User: The target is a DUF538 domain-containing protein from Brassicaceae, possibly a single domain. Its site consists mostly of strands and loops, faced by two helices of a 93-residue minibinder.

Target sequence: MSLLLLLVLLQLIAPSSQSSIRNLLEARGLPGGLFPDNVESYSLDEKTGELEVQLQNPCFARFENRVYFDSVIRANLSYGGLVGLEGLTQEELFLWLPVKGIAVNDPSSGLVLFDIGVAHKQISRSLFEDPPVCYPPGSIMEKIEKSKMDIQLQR

Starting binder: SERAIRQRKARDYDIDEGIFLRDMANYFISEARQGKRTKARVRRFASSLDGDIRKLKRDTDDFYAEFDVGDQELEDYLQELRDLLQEILDLLN

Predicted starting complex, target first:
Amino acid sequence: MSLLLLLVLLQLIAPSSQSSIRNLLEARGLPGGLFPDNVESYSLDEKTGELEVQLQNPCFARFENRVYFDSVIRANLSYGGLVGLEGLTQEELFLWLPVKGIAVNDPSSGLVLFDIGVAHKQISRSLFEDPPVCYPPGSIMEKIEKSKMDIQLQR
Amino acid sequence: SERAIRQRKARDYDIDEGIFLRDMANYFISEARQGKRTKARVRRFASSLDGDIRKLKRDTDDFYAEFDVGDQELEDYLQELRDLLQEILDLLN
Repeated sequence: MSLLLLLVLLQLIAPSSQSSIRNLLEARGLPGGLFPDNVESYSLDEKTGELEVQLQNPCFARFENRVYFDSVIRANLSYGGLVGLEGLTQEELFLWLPVKGIAVNDPSSGLVLFDIGVAHKQISRSLFEDPPVCYPPGSIMEKIEKSKMDIQLQR
Repeated sequence: SERAIRQRKARDYDIDEGIFLRDMANYFISEARQGKRTKARVRRFASSLDGDIRKLKRDTDDFYAEFDVGDQELEDYLQELRDLLQEILDLLN
């Protein structure tokens, strides 16, 4: 059996940026599917914890609630948390509010805490195990959601 | 016991939802009283809050059906939420 064939097969199965961000998040105690399925690249400053995630395009997506990701998401990544989060907006009660942070305070709880500034919401961790589907602006799903809400004017 | 743990987790989840809805309702009332929200926004928020209050009530009923124990703190949150909903609806007058 050819070791060369095995080496070629390993080269054809290279990890994607989506798989790499999943592994990073899971290594920090967070669920791996916190970003949508269109991650292009990310950078992490290991000394400061500054994380920047680049998406192929901005996204409407859904966990329990509808969310909107800017094409660039920034946060400080620590064990069990994203703080100073920028680029994520979540719909609650027809209000689109910036998500300020995401945390797993008790890993055994099965819950993820979303800090939306004026309130905090605990959501089942299972909803974040896999990246949500990205619906870019101008898609039929985004047009439906935009017609139901005025996300840009709400600010 | 396993049953007691499940009971506490279910109760805490419902209480956390009550707290969340209360905080959102108070935030919205504050915004609306400052003139930052249209009547259309008030109607949409009220409709969504009403739906979430009804879901929380169903979850409370499910809790009672499973554990045969009521929870006065949760009933107090439900009543507070109904009062807040009425306050929001009064903004439409």

How do they meet?

Model: The binder's first helix presents Tyr13, Phe20, Met24, Tyr27 and Phe28. Its second sets Arg44, Phe45 and Ser48 against target Leu93, Phe94 and Leu95. All structures and binding changes here are computed predictions, not measurements.

User: Each round mutates the parent sequence, the best binder so far. Take asparagine in place of Phe20, which rests against target Glu92, Ile116, Ala119 and Lys121. Would it bind better or worse?

Model: Far worse, by prediction, with no reliable pose. A small polar amide probably cannot cover the surface the ring did.

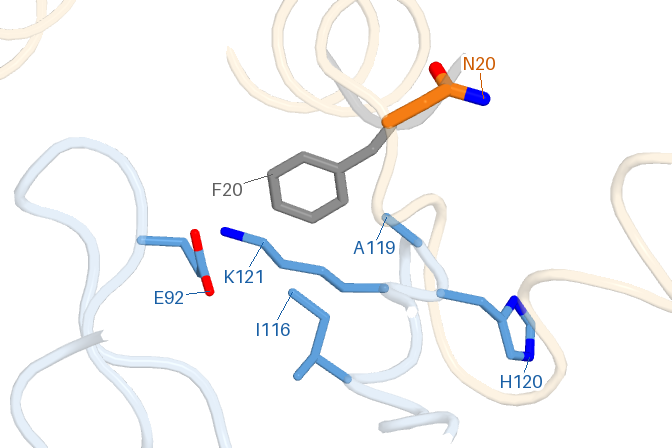
Asparagine (orange) in place of Phe20 (gray), overlaid on the parent pose, with target Glu92, Ile116, Ala119 and Lys121 in blue. The close-ups each come from a single predicted structure, whose polar contacts are dashed; only those that persist from model to model count as bonds in the text.

User: Pair that mutation with methionine in place of Asp52, which grazes target Leu93 from the second helix. How would you classify the pair?

Model: Strongly affinity-reducing in the model. Placement is again uncertain, suggesting methionine cannot make up for the missing ring.

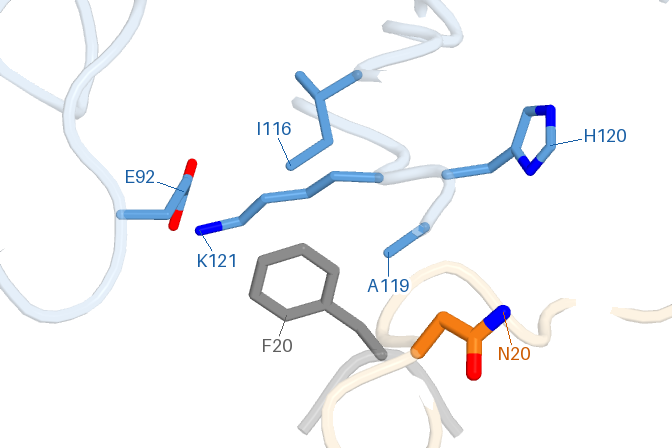
Asparagine in place of Phe20, overlaid on the parent pose near target Glu92, Ala119 and Lys121.

User: What happens to affinity with tyrosine in place of Phe45, which contacts target Leu93 and Leu95?

Model: Predicted affinity falls sharply, and no dependable pose emerges. The added hydroxyl may be costly to bury against leucines.

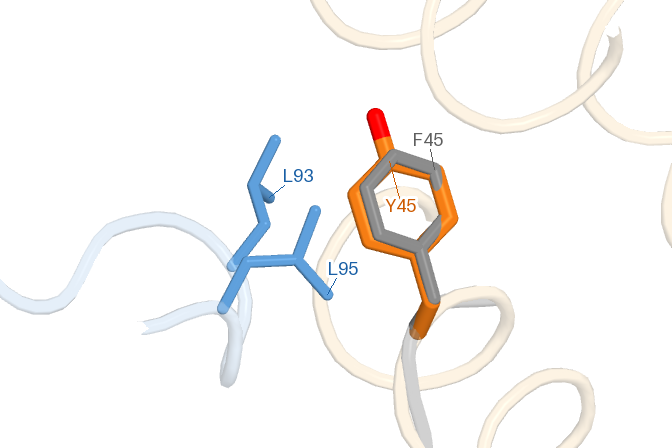
Tyrosine in place of Phe45, overlaid on the parent pose near target Leu93 and Leu95.

User: Is valine in place of Phe20, the ring over target Ala119 and its neighbours, a downgrade?

Model: Yes, a large predicted downgrade, without a trustworthy pose. Valine is hydrophobic, but probably too short, and it suits helices poorly.

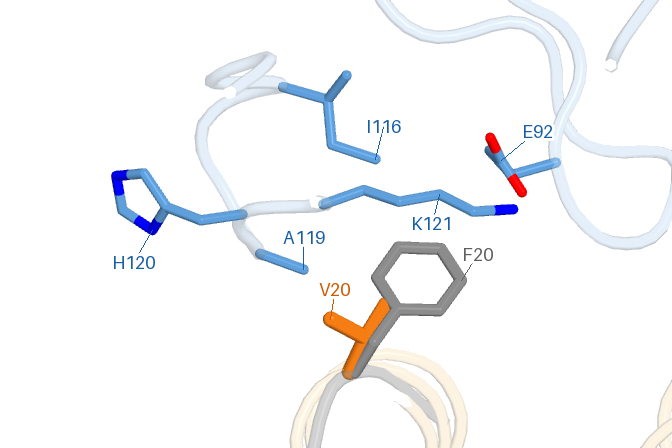
Valine in place of Phe20, overlaid on the parent pose near target Ile116, Ala119 and Lys121.

User: Try proline in place of Asp23, which brushes target Val118 and Ala119, with tryptophan in place of Phe45, beside the target leucines. Better or worse?

Model: Much worse binding is expected, and the pose is unresolved. Proline could disrupt the first helix, tryptophan could crowd the leucines, or both.

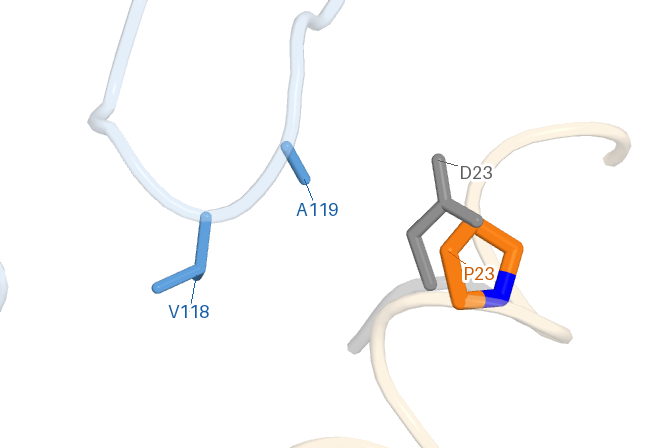
Proline in place of Asp23, overlaid on the parent pose near target Val118 and Ala119.

User: Classify tryptophan in place of Phe20, over target Ala119, together with leucine in place of Phe28, which meets target Leu95.

Model: Affinity-reducing, as modelled. No firm pose shows why, though either size change might spoil the fit.

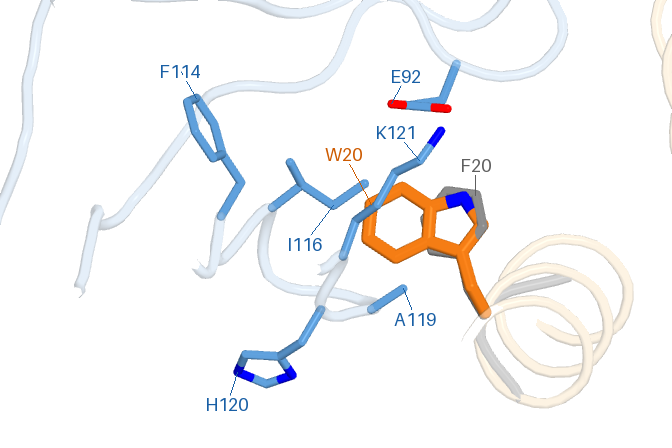
Tryptophan in place of Phe20, overlaid on the parent pose near target Glu92, Phe114 and Ala119.

User: Describe the effect of leucine in place of Arg41, a second-helix residue that skims target Phe94 and Asp150.

Model: Predicted affinity rises greatly, and this becomes the parent sequence. Leu41 nestles against target Leu95. Binder Tyr13 gains packing and a backbone hydrogen bond with target Gln122, which also bonds to binder Glu17, while binder Phe20 loses target Ile116. The benefit may come from the new contacts or from removing a long, positive side chain beside a greasy patch.

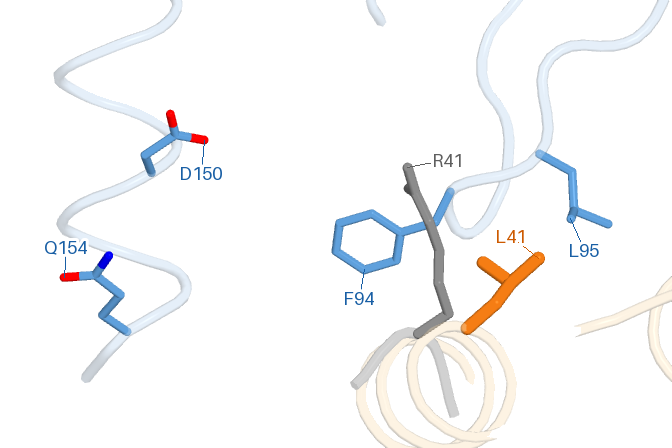
Leucine in place of Arg41, with target Phe94, Leu95, Asp150 and Gln154.

User: Consider methionine in place of both Tyr27, which covers target Leu95, Leu97 and Val118, and Arg44, which lies against target Phe94. Is that a downgrade?

Model: Yes, a steep one in the predictions. Met44 keeps target Phe94 and binder Lys9 gains a hydrogen bond to target Ser108, but Met27 reaches only target Val118. Uncovering the leucines is a plausible cause, though neither mutation is tested alone.

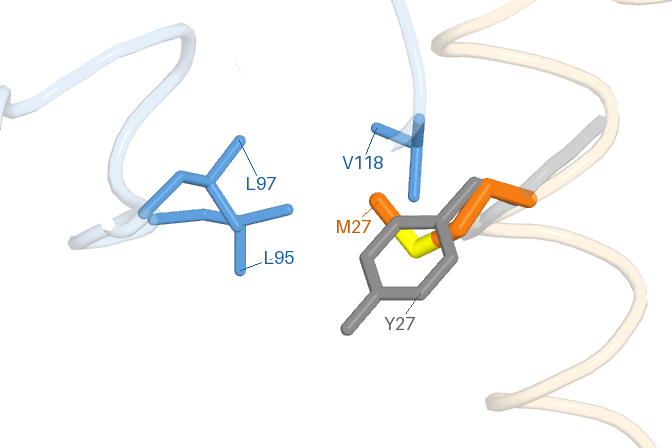
Methionine in place of Tyr27, with target Leu95, Leu97 and Val118.

User: Would valine in place of Leu41, which touches target Leu95, bind better or worse?

Model: Neither; predicted binding is about the same, so leucine stays. Val41 makes no lasting contact, and binder Tyr13 and Glu17 release target Gln122 as binder Asp16 settles against it. Removing arginine therefore seems to have mattered more than the contacts gained with leucine.

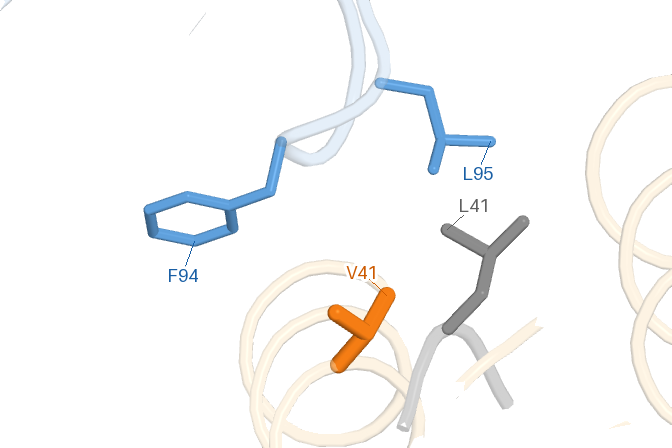
Valine in place of Leu41, with target Phe94 and Leu95.

User: How would you classify glycine in place of Lys9 plus lysine in place of loop residue Arg37? The originals lightly touch target Ser108 and Leu95, respectively.

Model: As strongly affinity-reducing, by computation. Gly9 has no stable contact, and Lys37 grazes target Leu95 and Gln154. Binder Asp16 replaces Tyr13 and Glu17 at target Gln122, but a similar shift was harmless last round, so contacts explain little. Glycine may loosen the first helix.

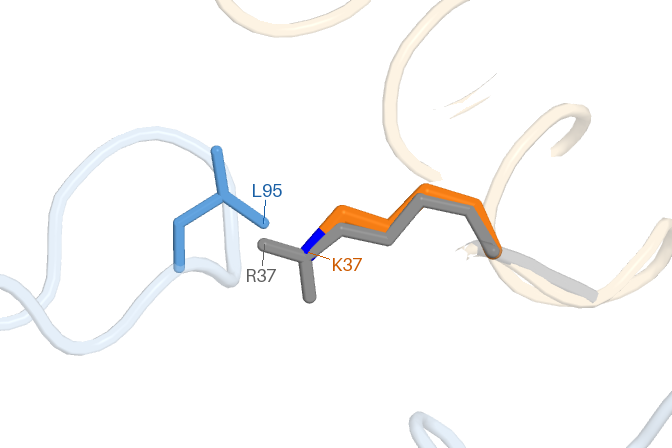
Lysine in place of Arg37 near target Leu95, with the parent binder overlaid on the new pose.

User: What follows from glutamine in place of Tyr13, which engages target Leu111 and Gln122, with serine in place of Phe45, against target Leu93 and Leu95?

Model: Predicted affinity drops steeply, leaving no credible pose. Losing both rings probably strips packing from both helices, though their shares are unknown.

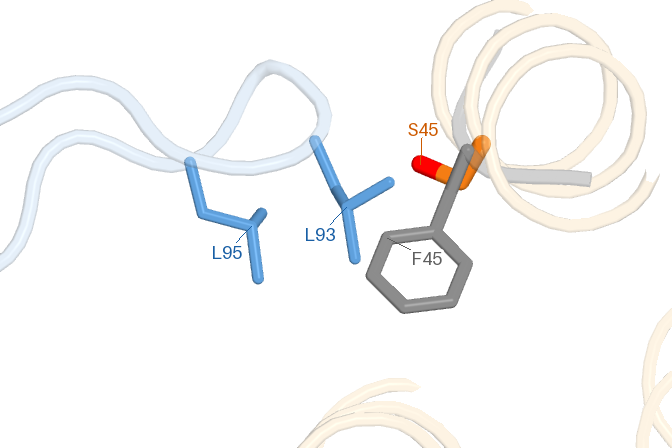
Serine in place of Phe45, overlaid on the parent pose near target Leu93 and Leu95.

User: Take arginine in place of Lys9, barely reaching target Ser108, and tyrosine in place of Phe28, against target Leu95. A downgrade?

Model: Yes, a large modelled one. Arg9 hydrogen-bonds to target Ser108, and binder Tyr28 and Arg37 lie against target Leu95. However, binder Phe45 loses that leucine, and binder Phe20 and Met24 lose target Glu92. The hydroxyl may nudge the central packing apart, but arginine could contribute.

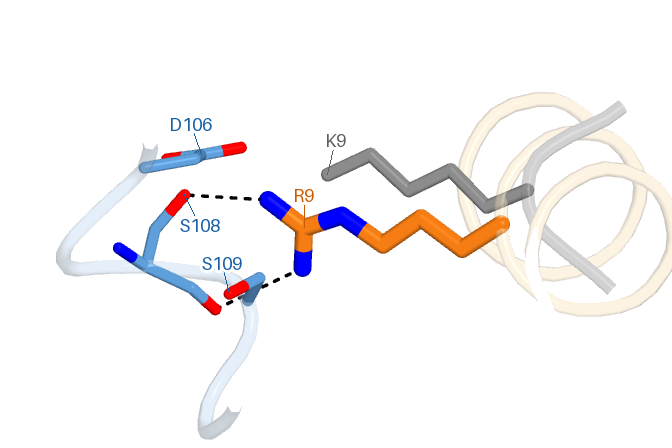
Arginine in place of Lys9, with target Asp106, Ser108 and Ser109.

User: Is binding better or worse with tyrosine in place of Phe20, now against target Glu92, Ala119 and Lys121?

Model: It is predicted to be about the same, so phenylalanine stays. Tyr20 still covers target Ala119 and Lys121 and hydrogen-bonds to Glu92, while binder Lys9 bonds to target Ser108. The similar ring probably preserves the fit, with the new bonds merely replacing bonds to water.

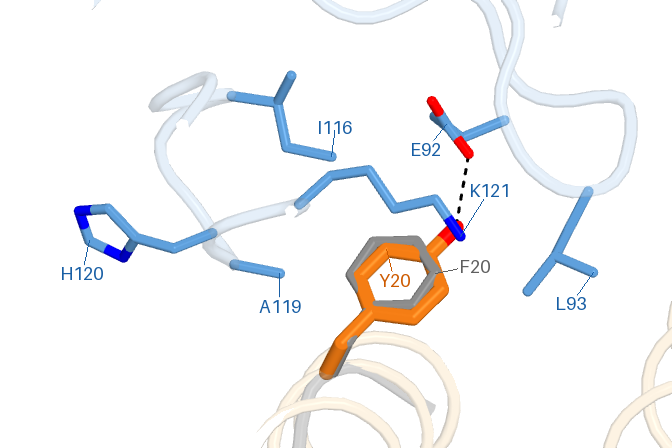
Tyrosine in place of Phe20, with target Glu92, Ala119 and Lys121.

User: Classify glycine in place of Asp16, which brushes target Gln122 from the first helix, combined with aspartate in place of Leu41, against target Leu95.

Model: Affinity-enhancing in the model, so both mutations enter the parent sequence. Gly16 still only brushes target Gln122, and Asp41 has no persistent contact, so contacts do not explain the gain. Neither mutation can take sole credit, but position 41 apparently need not be hydrophobic.

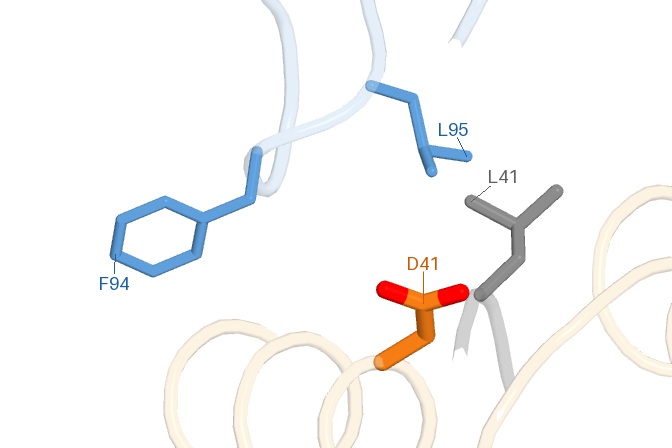
Aspartate in place of Leu41, with target Phe94 and Leu95.

User: How does affinity respond to serine in place of Arg37, which now skims target Leu95 and Gln152?

Model: Predicted affinity holds steady, and the parent sequence stands. Ser37 just reaches target Arg155, suggesting this loop position contributes little either way.

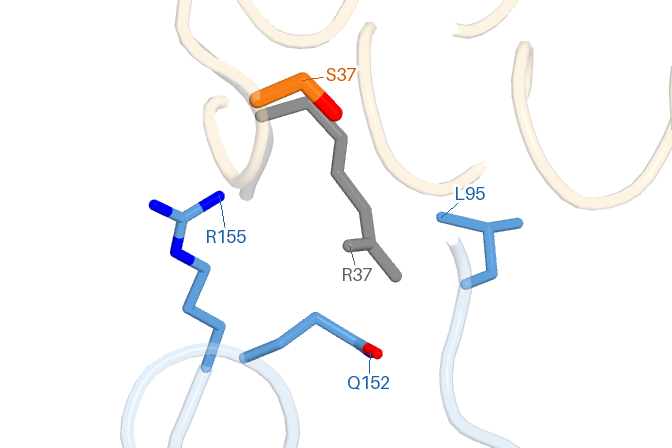
Serine in place of Arg37, with target Leu95, Gln152 and Arg155.

User: Should methionine in place of Phe45, on target Leu93 and Leu95, count as a downgrade?

Model: Yes, a predicted downgrade, although Met45 keeps both leucines and adds target Phe94. A flexible chain may fill this space less snugly than a rigid ring.

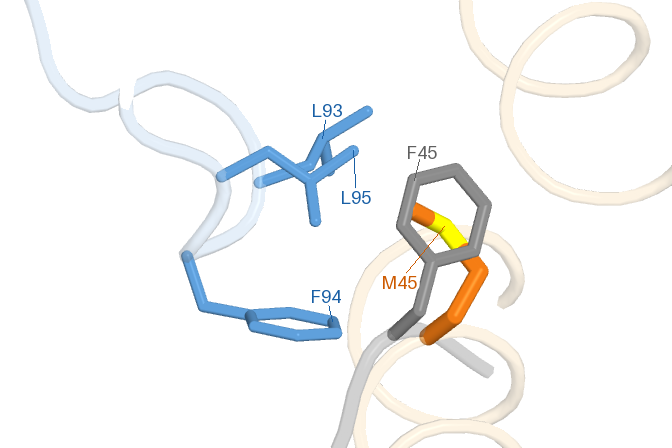
Methionine in place of Phe45, with target Leu93, Phe94 and Leu95.

User: Would lysine in place of Arg37, grazing target Leu95 and Gln152, with aspartate in place of Phe45, on the target leucines, bind better or worse?

Model: Far worse, the model predicts, with no settled pose. Burying a charge against leucines is the likelier problem, though lysine's effect is not isolated.

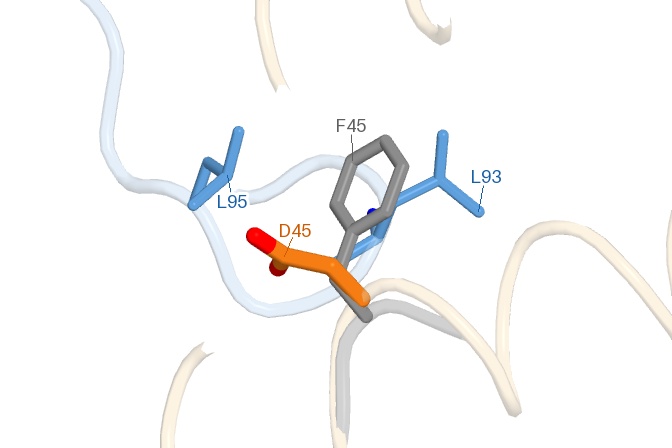
Aspartate in place of Phe45, overlaid on the parent pose near target Leu93 and Leu95.

User: Which design comes out best overall?

Model: The one with glycine in place of Asp16 and aspartate in place of the original Arg41. It is predicted to bind far better than the start, with a confidently modelled interface.

Final binder: SERAIRQRKARDYDIGEGIFLRDMANYFISEARQGKRTKADVRRFASSLDGDIRKLKRDTDDFYAEFDVGDQELEDYLQELRDLLQEILDLLN

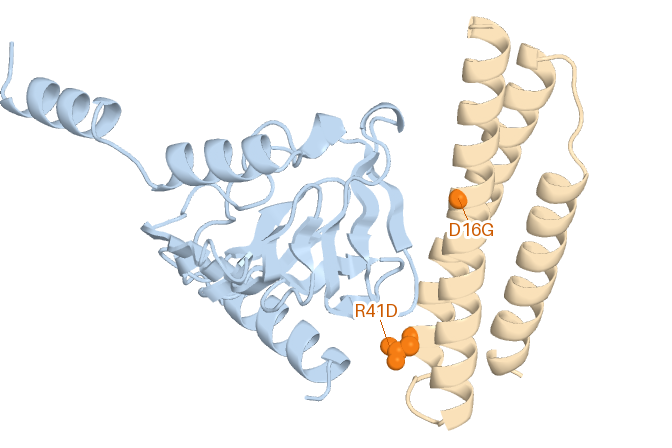
The whole final complex, with the target pale blue, the binder pale orange and the changed positions 16 and 41 as orange spheres.

User: What does this target want from a binder?

Model: The predictions favor broad hydrophobic cover. Binder Met24, Tyr27, Phe28 and Phe45 share target Leu93, Leu95 and Leu97, while binder Arg44 and Ser48 meet target Phe94. Binder Tyr13 and Glu17 engage target Gln122, although those contacts appear dispensable.

On the binder, position 20 favors phenylalanine or tyrosine, and position 45 prefers phenylalanine to everything tried. Keeping Tyr27 and Phe28 looks prudent, though that evidence comes from paired mutations. Position 41 accepts leucine, valine or, alongside Gly16, aspartate. The predictions argue against arginine at 41, small side chains at 20, polar groups at 45, and giving up central packing for a hydrogen bond at the edge.